# A minibinder against a TerB family protein, mutation by mutation

The surface covered by this binder was mostly helical: a hydrophobic stretch with basic residues alongside, a neighbouring face of acidic and hydroxyl side chains, and part of the loop between them. It belongs to a TerB family tellurite resistance protein from Bacteroidota, and the sequence used may be just one domain.

Target sequence: MEQRDYLLREIEKMGVLIRAFFGIFSGTDNREVTEPAASLAELKSTMLSETGFDLDTFISLEEADKQDYISGFVGFNVLNVELLADLLTNISRQVDLPGRQTYLKAALHLYSLCNISDKTYVFARENKIHELTRLIESDGCV

Starting binder, 68 residues: QLPSGSSTASKALFIRLIRIYLERAKRGDKEARKLAKELIDAFHDWYPEDEEAQRYYRELLERFRKLQ

Predicted complex (target, then binder):
Amino acid sequence: MEQRDYLLREIEKMGVLIRAFFGIFSGTDNREVTEPAASLAELKSTMLSETGFDLDTFISLEEADKQDYISGFVGFNVLNVELLADLLTNISRQVDLPGRQTYLKAALHLYSLCNISDKTYVFARENKIHELTRLIESDGCV
Amino acid sequence: QLPSGSSTASKALFIRLIRIYLERAKRGDKEARKLAKELIDAFHDWYPEDEEAQRYYRELLERFRKLQ
């Protein structure tokens, strides 16, 4: 019988799901994904049914409300929040989205929450923030 | 077409994801190998009383054991 408590099980489940979908959207040569939009729909449906996390709701919320929404899920420790930010960044690169800029800004906000939460400077995360900021600025030029 | 339950759709998706990661592992992707094992174990734990899921679990675990 598994001896993990509720918190550890929720953290593990969230992390496994995010990493599994990250691998689908990672890289430029993911030939196992035949329809990226269909894969995104499967991600949204699965996250909602398995964890209660509604990605469409999260993306539509204002930044302060995004933080409150995330904090309602015990499965979102700092590591999993960073994984979600990584995933959203990759989705925005791989899928032709209406509202791509909103996904990019959501990912940036999530990295910022990680910095606040763990109170440490992390070189790898800082590099992700820098690259994402550049991407947001170039995508926003009209 | 009639709607299906979300838990049934989730099981089918997990089986497909595991197969994807098993194929990547077969080609030498070490991170895919780790994730395939994690997904197989999680699938077993998430659907403990689902006979069909447990049959898939055993088949997928055997495929994992055959990786080099």

All structures and binding outcomes here were computed, and none was measured. A script chose the mutations, always in the binder, and each candidate was built on and compared with the incumbent, meaning the best design up to that point.

## The hydrophobic patch and its polar edges

Carrying Leu17Val+Ile20Ala, the binder was predicted to be much weaker than the incumbent, which was the starting design. Both original side chains, on binder helix 1, had packed against target Ile24, and the candidate had no reliable bound structure. Shortening both probably left that hydrophobic residue poorly covered, though their shares of the loss could not be separated.

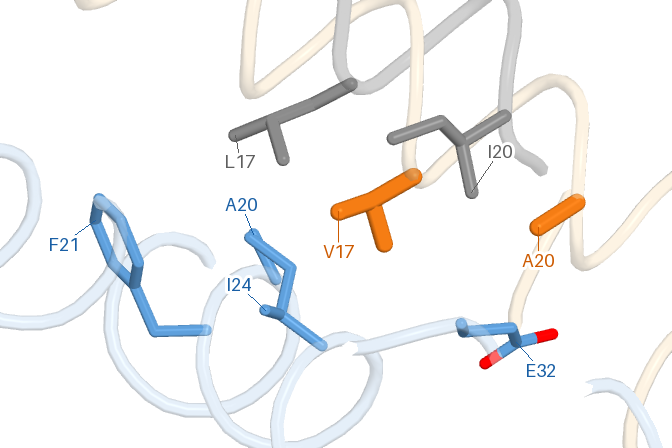
Leu17Val+Ile20Ala near target Ala20, Phe21, Ile24 and Glu32, with old side chains in gray, new ones in orange and target residues in blue. Throughout, dashed lines are the polar contacts of just the one model drawn; some don't hold up in repeat predictions, and the text doesn't count them.

Versus the incumbent, Arg16Gln+Tyr21Phe was expected to be by far the weaker binder. Binder Arg16 had formed a salt bridge with target Glu42, while binder Tyr21 had packed on target Ala20 and Gly23 and hydrogen-bonded to the backbone there and at Ile24. The candidate could not be placed with confidence. Glutamine lacks the charge and phenylalanine the hydroxyl, so either could have been responsible.

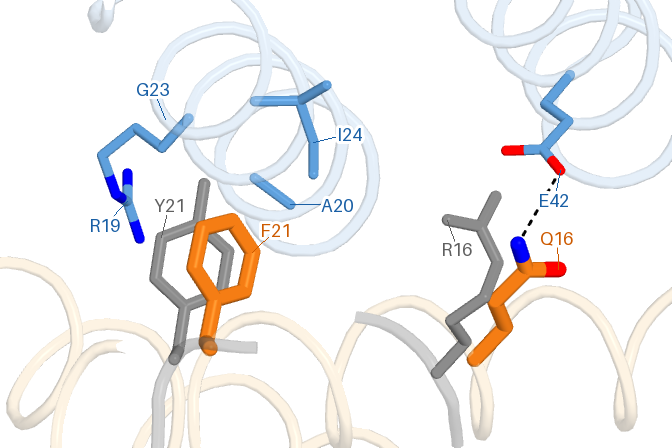
Arg16Gln+Tyr21Phe with target Arg19, Ala20, Gly23, Ile24 and Glu42.

Ser10His+Leu35Asp severely impaired predicted binding. Binder Ser10 had hydrogen-bonded to target Ser49 and Glu50, and Leu35, on binder helix 2, had rested against target Arg19. No dependable pose emerged. Histidine may have been too bulky for the serine's place, and aspartate, although opposite in charge to arginine, offers little nonpolar surface to pack with.

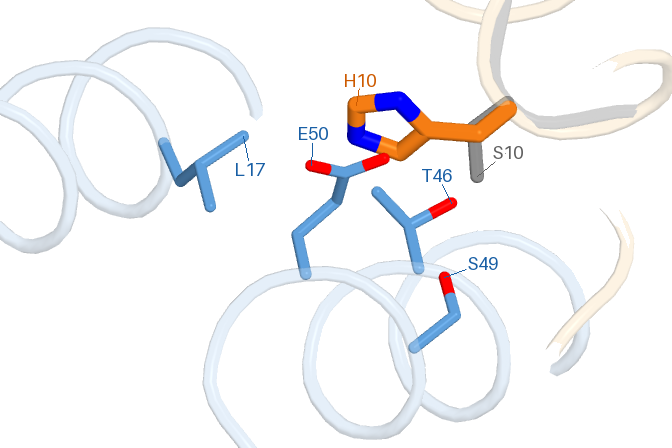
Ser10His, laid onto the earlier design's pose, beside target Leu17, Thr46, Ser49 and Glu50.

With Arg24Asn+Tyr47His, the binder was modelled as far weaker than the incumbent. Binder Arg24 had reached both the backbone of target Gly23 and the carboxylate of target Glu32, and Tyr47, in a binder loop, had hydrogen-bonded to target Glu50. The new complex was too uncertain to read contacts from. Both replacements are shorter and may simply have fallen short of those partners.

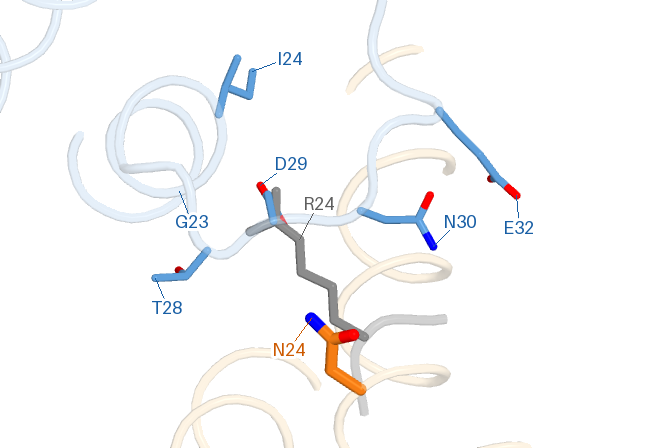
Arg24Asn near target Gly23, Ile24, Asp29, Asn30 and Glu32.

Against the incumbent, Leu35Arg+Tyr47His was predicted to bind about equally well, and it was not kept. Binder Arg35 still packed on target Arg19, despite the like charges, while His47 gave up the bond to target Glu50. Packing shifted elsewhere, with binder Leu17 replacing Leu13 against target Phe21 and binder Glu38 replacing Leu39 against target Val16. Since His47 was tolerated here, Arg24Asn became the likelier cause of the previous loss.

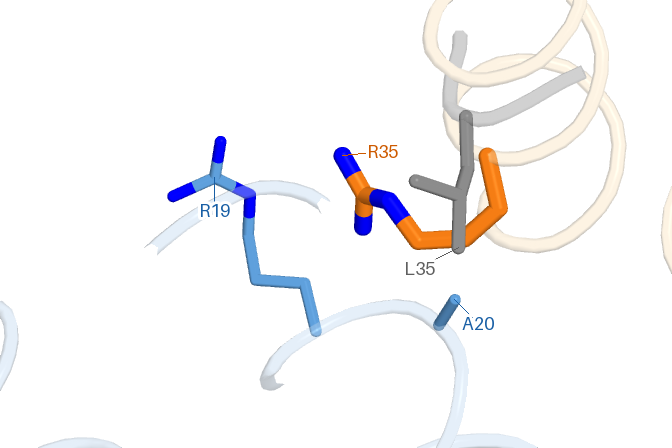
Leu35Arg beside target Arg19 and Ala20.

## Around target Gly23, Glu32 and Arg19

Tyr21Arg+Arg24Ser sharply reduced expected binding. It replaced both helix 1 residues that had hydrogen-bonded to the backbone around target Gly23, and no convincing complex formed in the model. Arginine can donate hydrogen bonds but probably could not lie against target Ala20 as the ring had, and serine is too short to stand in for arginine.

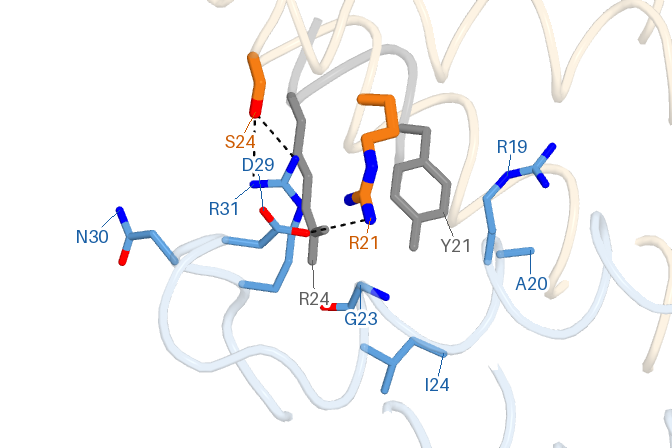
Tyr21Arg+Arg24Ser with target Arg19, Ala20, Gly23, Ile24 and loop residues Asp29 to Arg31.

Carrying Tyr21Gln+Arg24Pro, the binder again fell far below the incumbent in predicted strength. The same backbone bonds and the salt bridge to target Glu32 were at stake, and the pose was again unresolved. Glutamine has no aromatic face, and proline, lacking an amide hydrogen, may also have distorted helix 1.

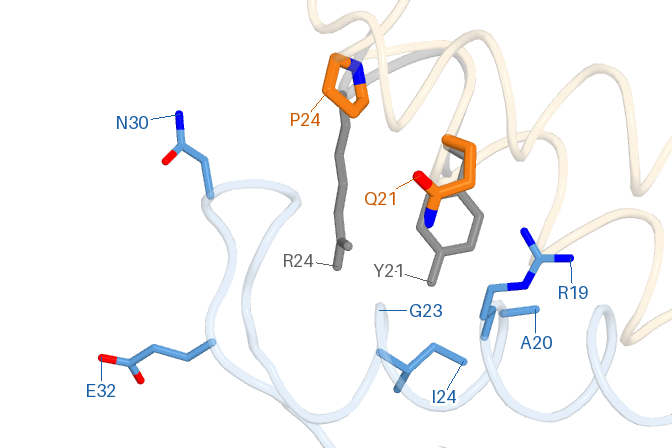
Tyr21Gln+Arg24Pro with target Ala20, Gly23, Ile24, Asn30 and Glu32.

Next to the incumbent, Arg27Ala+Glu38Lys was computed to be much the weaker binder. Binder Arg27 had paired with target Glu32, and Glu38, on binder helix 2, with target Arg19. There was no trustworthy structure to inspect, but alanine cannot form a salt bridge, and lysine would have put a positive charge opposite an arginine.

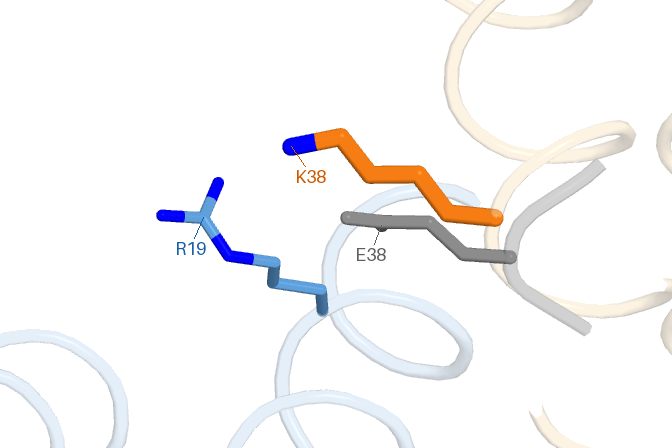
Glu38Lys beside target Arg19.

Arg24Thr+Asp45Glu caused a large drop in predicted binding. Binder Asp45, on helix 2, had made no lasting contact with the target, and its replacement was conservative. With the candidate's position uncertain, the more plausible explanation was that threonine could not reach target Gly23 and Glu32 as binder Arg24 had.

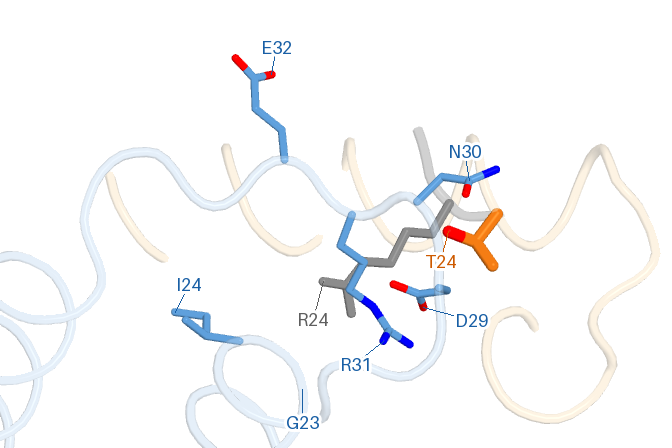
Arg24Thr near target Gly23, Ile24, Asn30, Arg31 and Glu32.

## Along binder helix 1

With Ser7Arg+Leu13Thr, the binder was predicted to be much stronger than the incumbent. Binder Ser7 had held no steady contact, whereas Arg7 formed a salt bridge with target Glu50, albeit close to the like charge of target Lys13. Binder Leu13 had packed on target Phe21, Glu42 and Thr46. The smaller Thr13 stayed against Glu42 and hydrogen-bonded to it, while binder Leu17 picked up target Phe21. Both mutations plausibly suited this acidic face, and the pair was carried forward in the new incumbent.

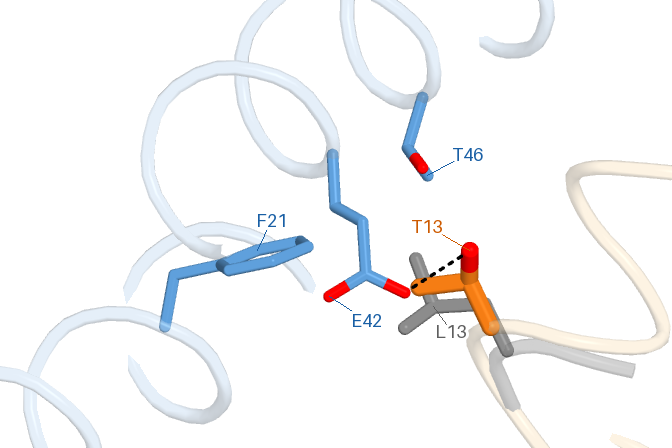
Leu13Thr with target Phe21, Glu42 and Thr46.

Versus that incumbent, Tyr21Phe+Glu23Asn was modelled as a far weaker binder. Binder Phe21 still packed on target Ala20, Gly23 and Ile24, but the backbone hydrogen bonds were gone, and binder Leu39 came away from target Val16 and Ala20. Binder Glu23 had only grazed target Glu32, and Asn23 had no regular partner. That pointed to the missing hydroxyl, although Tyr21Phe was never tested alone.

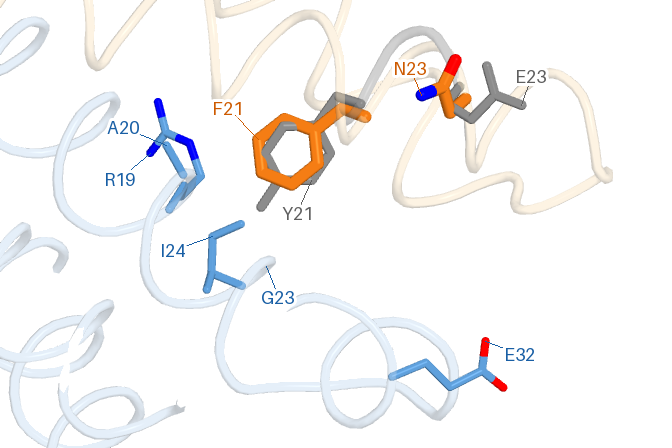
Tyr21Phe+Glu23Asn with target Ala20, Gly23, Ile24 and Glu32.

Leu2Phe+Leu17Pro greatly weakened predicted binding. Binder Leu2 sat in a loop with no steady hold on the target, while Leu17 had lain against target Phe21 and Ile24. The model found no credible pose. A mid-helix proline probably both removed that packing and disturbed the helix.

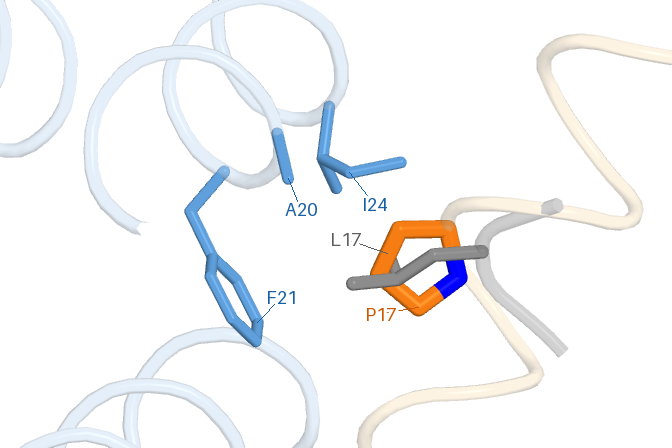
Leu17Pro with target Ala20, Phe21 and Ile24.

Carrying Gly5Ser+Arg7Ser, the binder was expected to be weaker than the incumbent. Binder Gly5 had just brushed target Ser49, and neither serine made a lasting contact. The salt bridge to target Glu50 disappeared, and binder Phe14 lost its packing on target Thr46. This suggested that Arg7 had contributed to the earlier gain, though Gly5Ser could also have played a part.

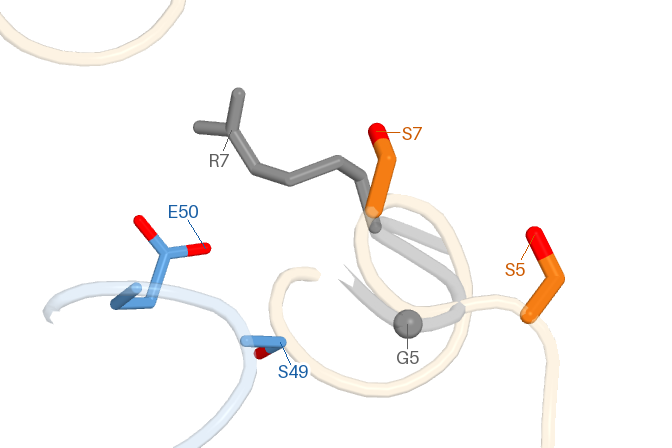
Gly5Ser+Arg7Ser near target Ser49 and Glu50.

Compared with the incumbent, Leu2Ile+Leu17Pro was predicted to bind far more weakly. Binder Leu17 was again taken from its place on target Phe21 and Ile24, and again no pose could be trusted. A matching result with a different residue at position 2 strengthened the case against the proline.

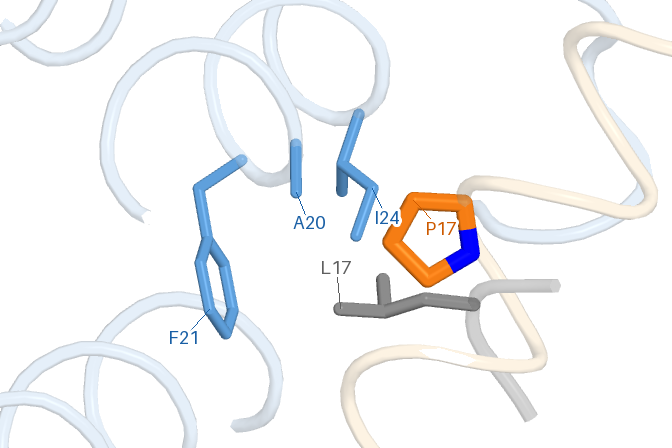
Leu17Pro beside target Ala20, Phe21 and Ile24.

Leu17Met+Arg27Leu left computed binding essentially unchanged, so the incumbent stayed. Binder Met17 kept the packing on target Phe21 and Ile24 and extended it to Ala20, as a long, flexible hydrophobe can. Binder Arg27 had bridged to target Asp29 and Glu32 while sitting near target Arg31, and Leu27 made no stable contact. Either those bridges were worth little or the methionine made up for them.

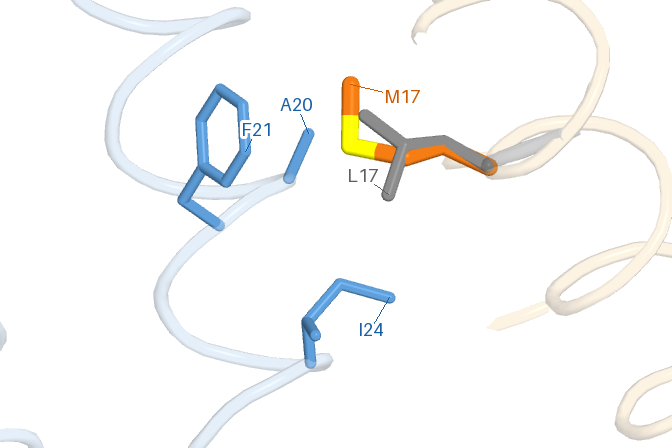
Leu17Met with target Ala20, Phe21 and Ile24.

## The face bearing target Glu42, Thr46 and Glu50

With Leu2Ile+Arg16Glu, the binder was modelled as much weaker than the incumbent. Binder position 2 stayed out of the interface, but the salt bridge from position 16 to target Glu42 became a close approach of like charges. Binder Thr13 also lost its hydrogen bond to that glutamate, and binder Phe14 its packing on target Leu17 and Thr46. Repulsion had probably loosened this part of helix 1.

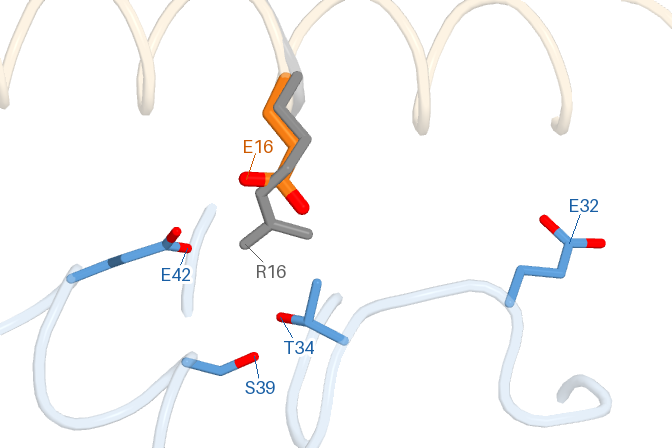
Arg16Glu with target Glu32, Thr34, Ser39 and Glu42.

Versus the incumbent, Ser10Ala+Phe14Val was predicted to be the stronger binder, and it was kept. Binder Ala10 gave up the serine's hydrogen bonds to target Ser49 and Glu50, but packed on Thr46 as well as Glu50. Binder Phe14 had packed on target Leu17, Thr46 and Glu50, whereas Val14 only skimmed the first two. Binder Thr13 lost its hydrogen bond to target Glu42, and binder Leu35 its contact with target Arg19. These mostly lost contacts did not explain the gain. Smaller side chains may have let the helix seat better, and alanine favors helices, but neither mutation was isolated.

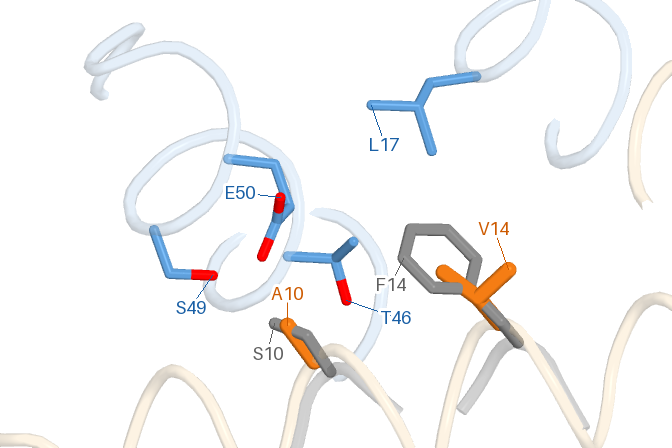
Ser10Ala+Phe14Val with target Leu17, Thr46, Ser49 and Glu50.

## What the target wants from a binder

The best design overall carried Ser7Arg+Ser10Ala+Leu13Thr+Phe14Val. It was predicted to bind far better than the start, with a confidently modelled interface.

Final binder: QLPSGSRTAAKATVIRLIRIYLERAKRGDKEARKLAKELIDAFHDWYPEDEEAQRYYRELLERFRKLQ

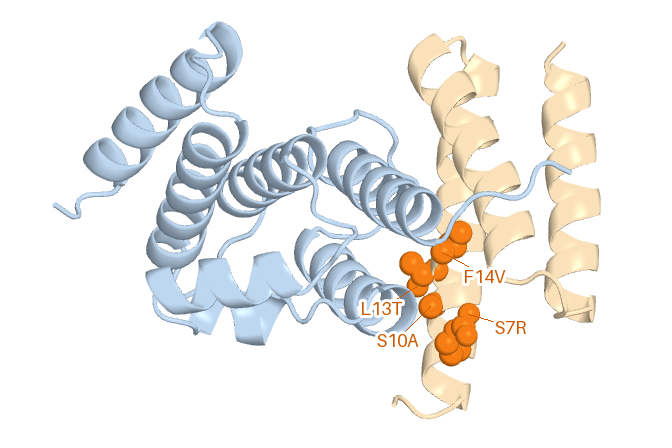
The final complex, with the target in pale blue, the binder in pale orange and side chains that differ from the start as orange spheres.

On the target's acidic face, the predictions favored arginines at binder positions 7 and 16, paired with target Glu50 and Glu42. Between them, they favored compact residues, Ala10, Thr13 and Val14, although these were only tested in combinations.

Over the hydrophobic patch, they favored substantial aliphatic side chains: leucine, or possibly methionine, at binder position 17 against target Phe21 and Ile24, with binder Ile20 beside it. Binder Tyr21 and Arg24 hydrogen-bonded to the backbone of target Ala20 and Gly23 respectively, and every candidate that replaced either was predicted to be far weaker.

From helix 2, binder Glu38 paired with target Arg19, and binder Leu39 and Trp46, never mutated, covered the area around target Val16. Binder positions 27, 35 and 47 appeared more forgiving, at least toward leucine, arginine and histidine respectively.

The predictions argued against proline within helix 1, shortening binder positions 17 and 20 together, losing the Tyr21 hydroxyl or the reach of Arg24, and reversing the charge at binder position 16 or, less certainly, 38.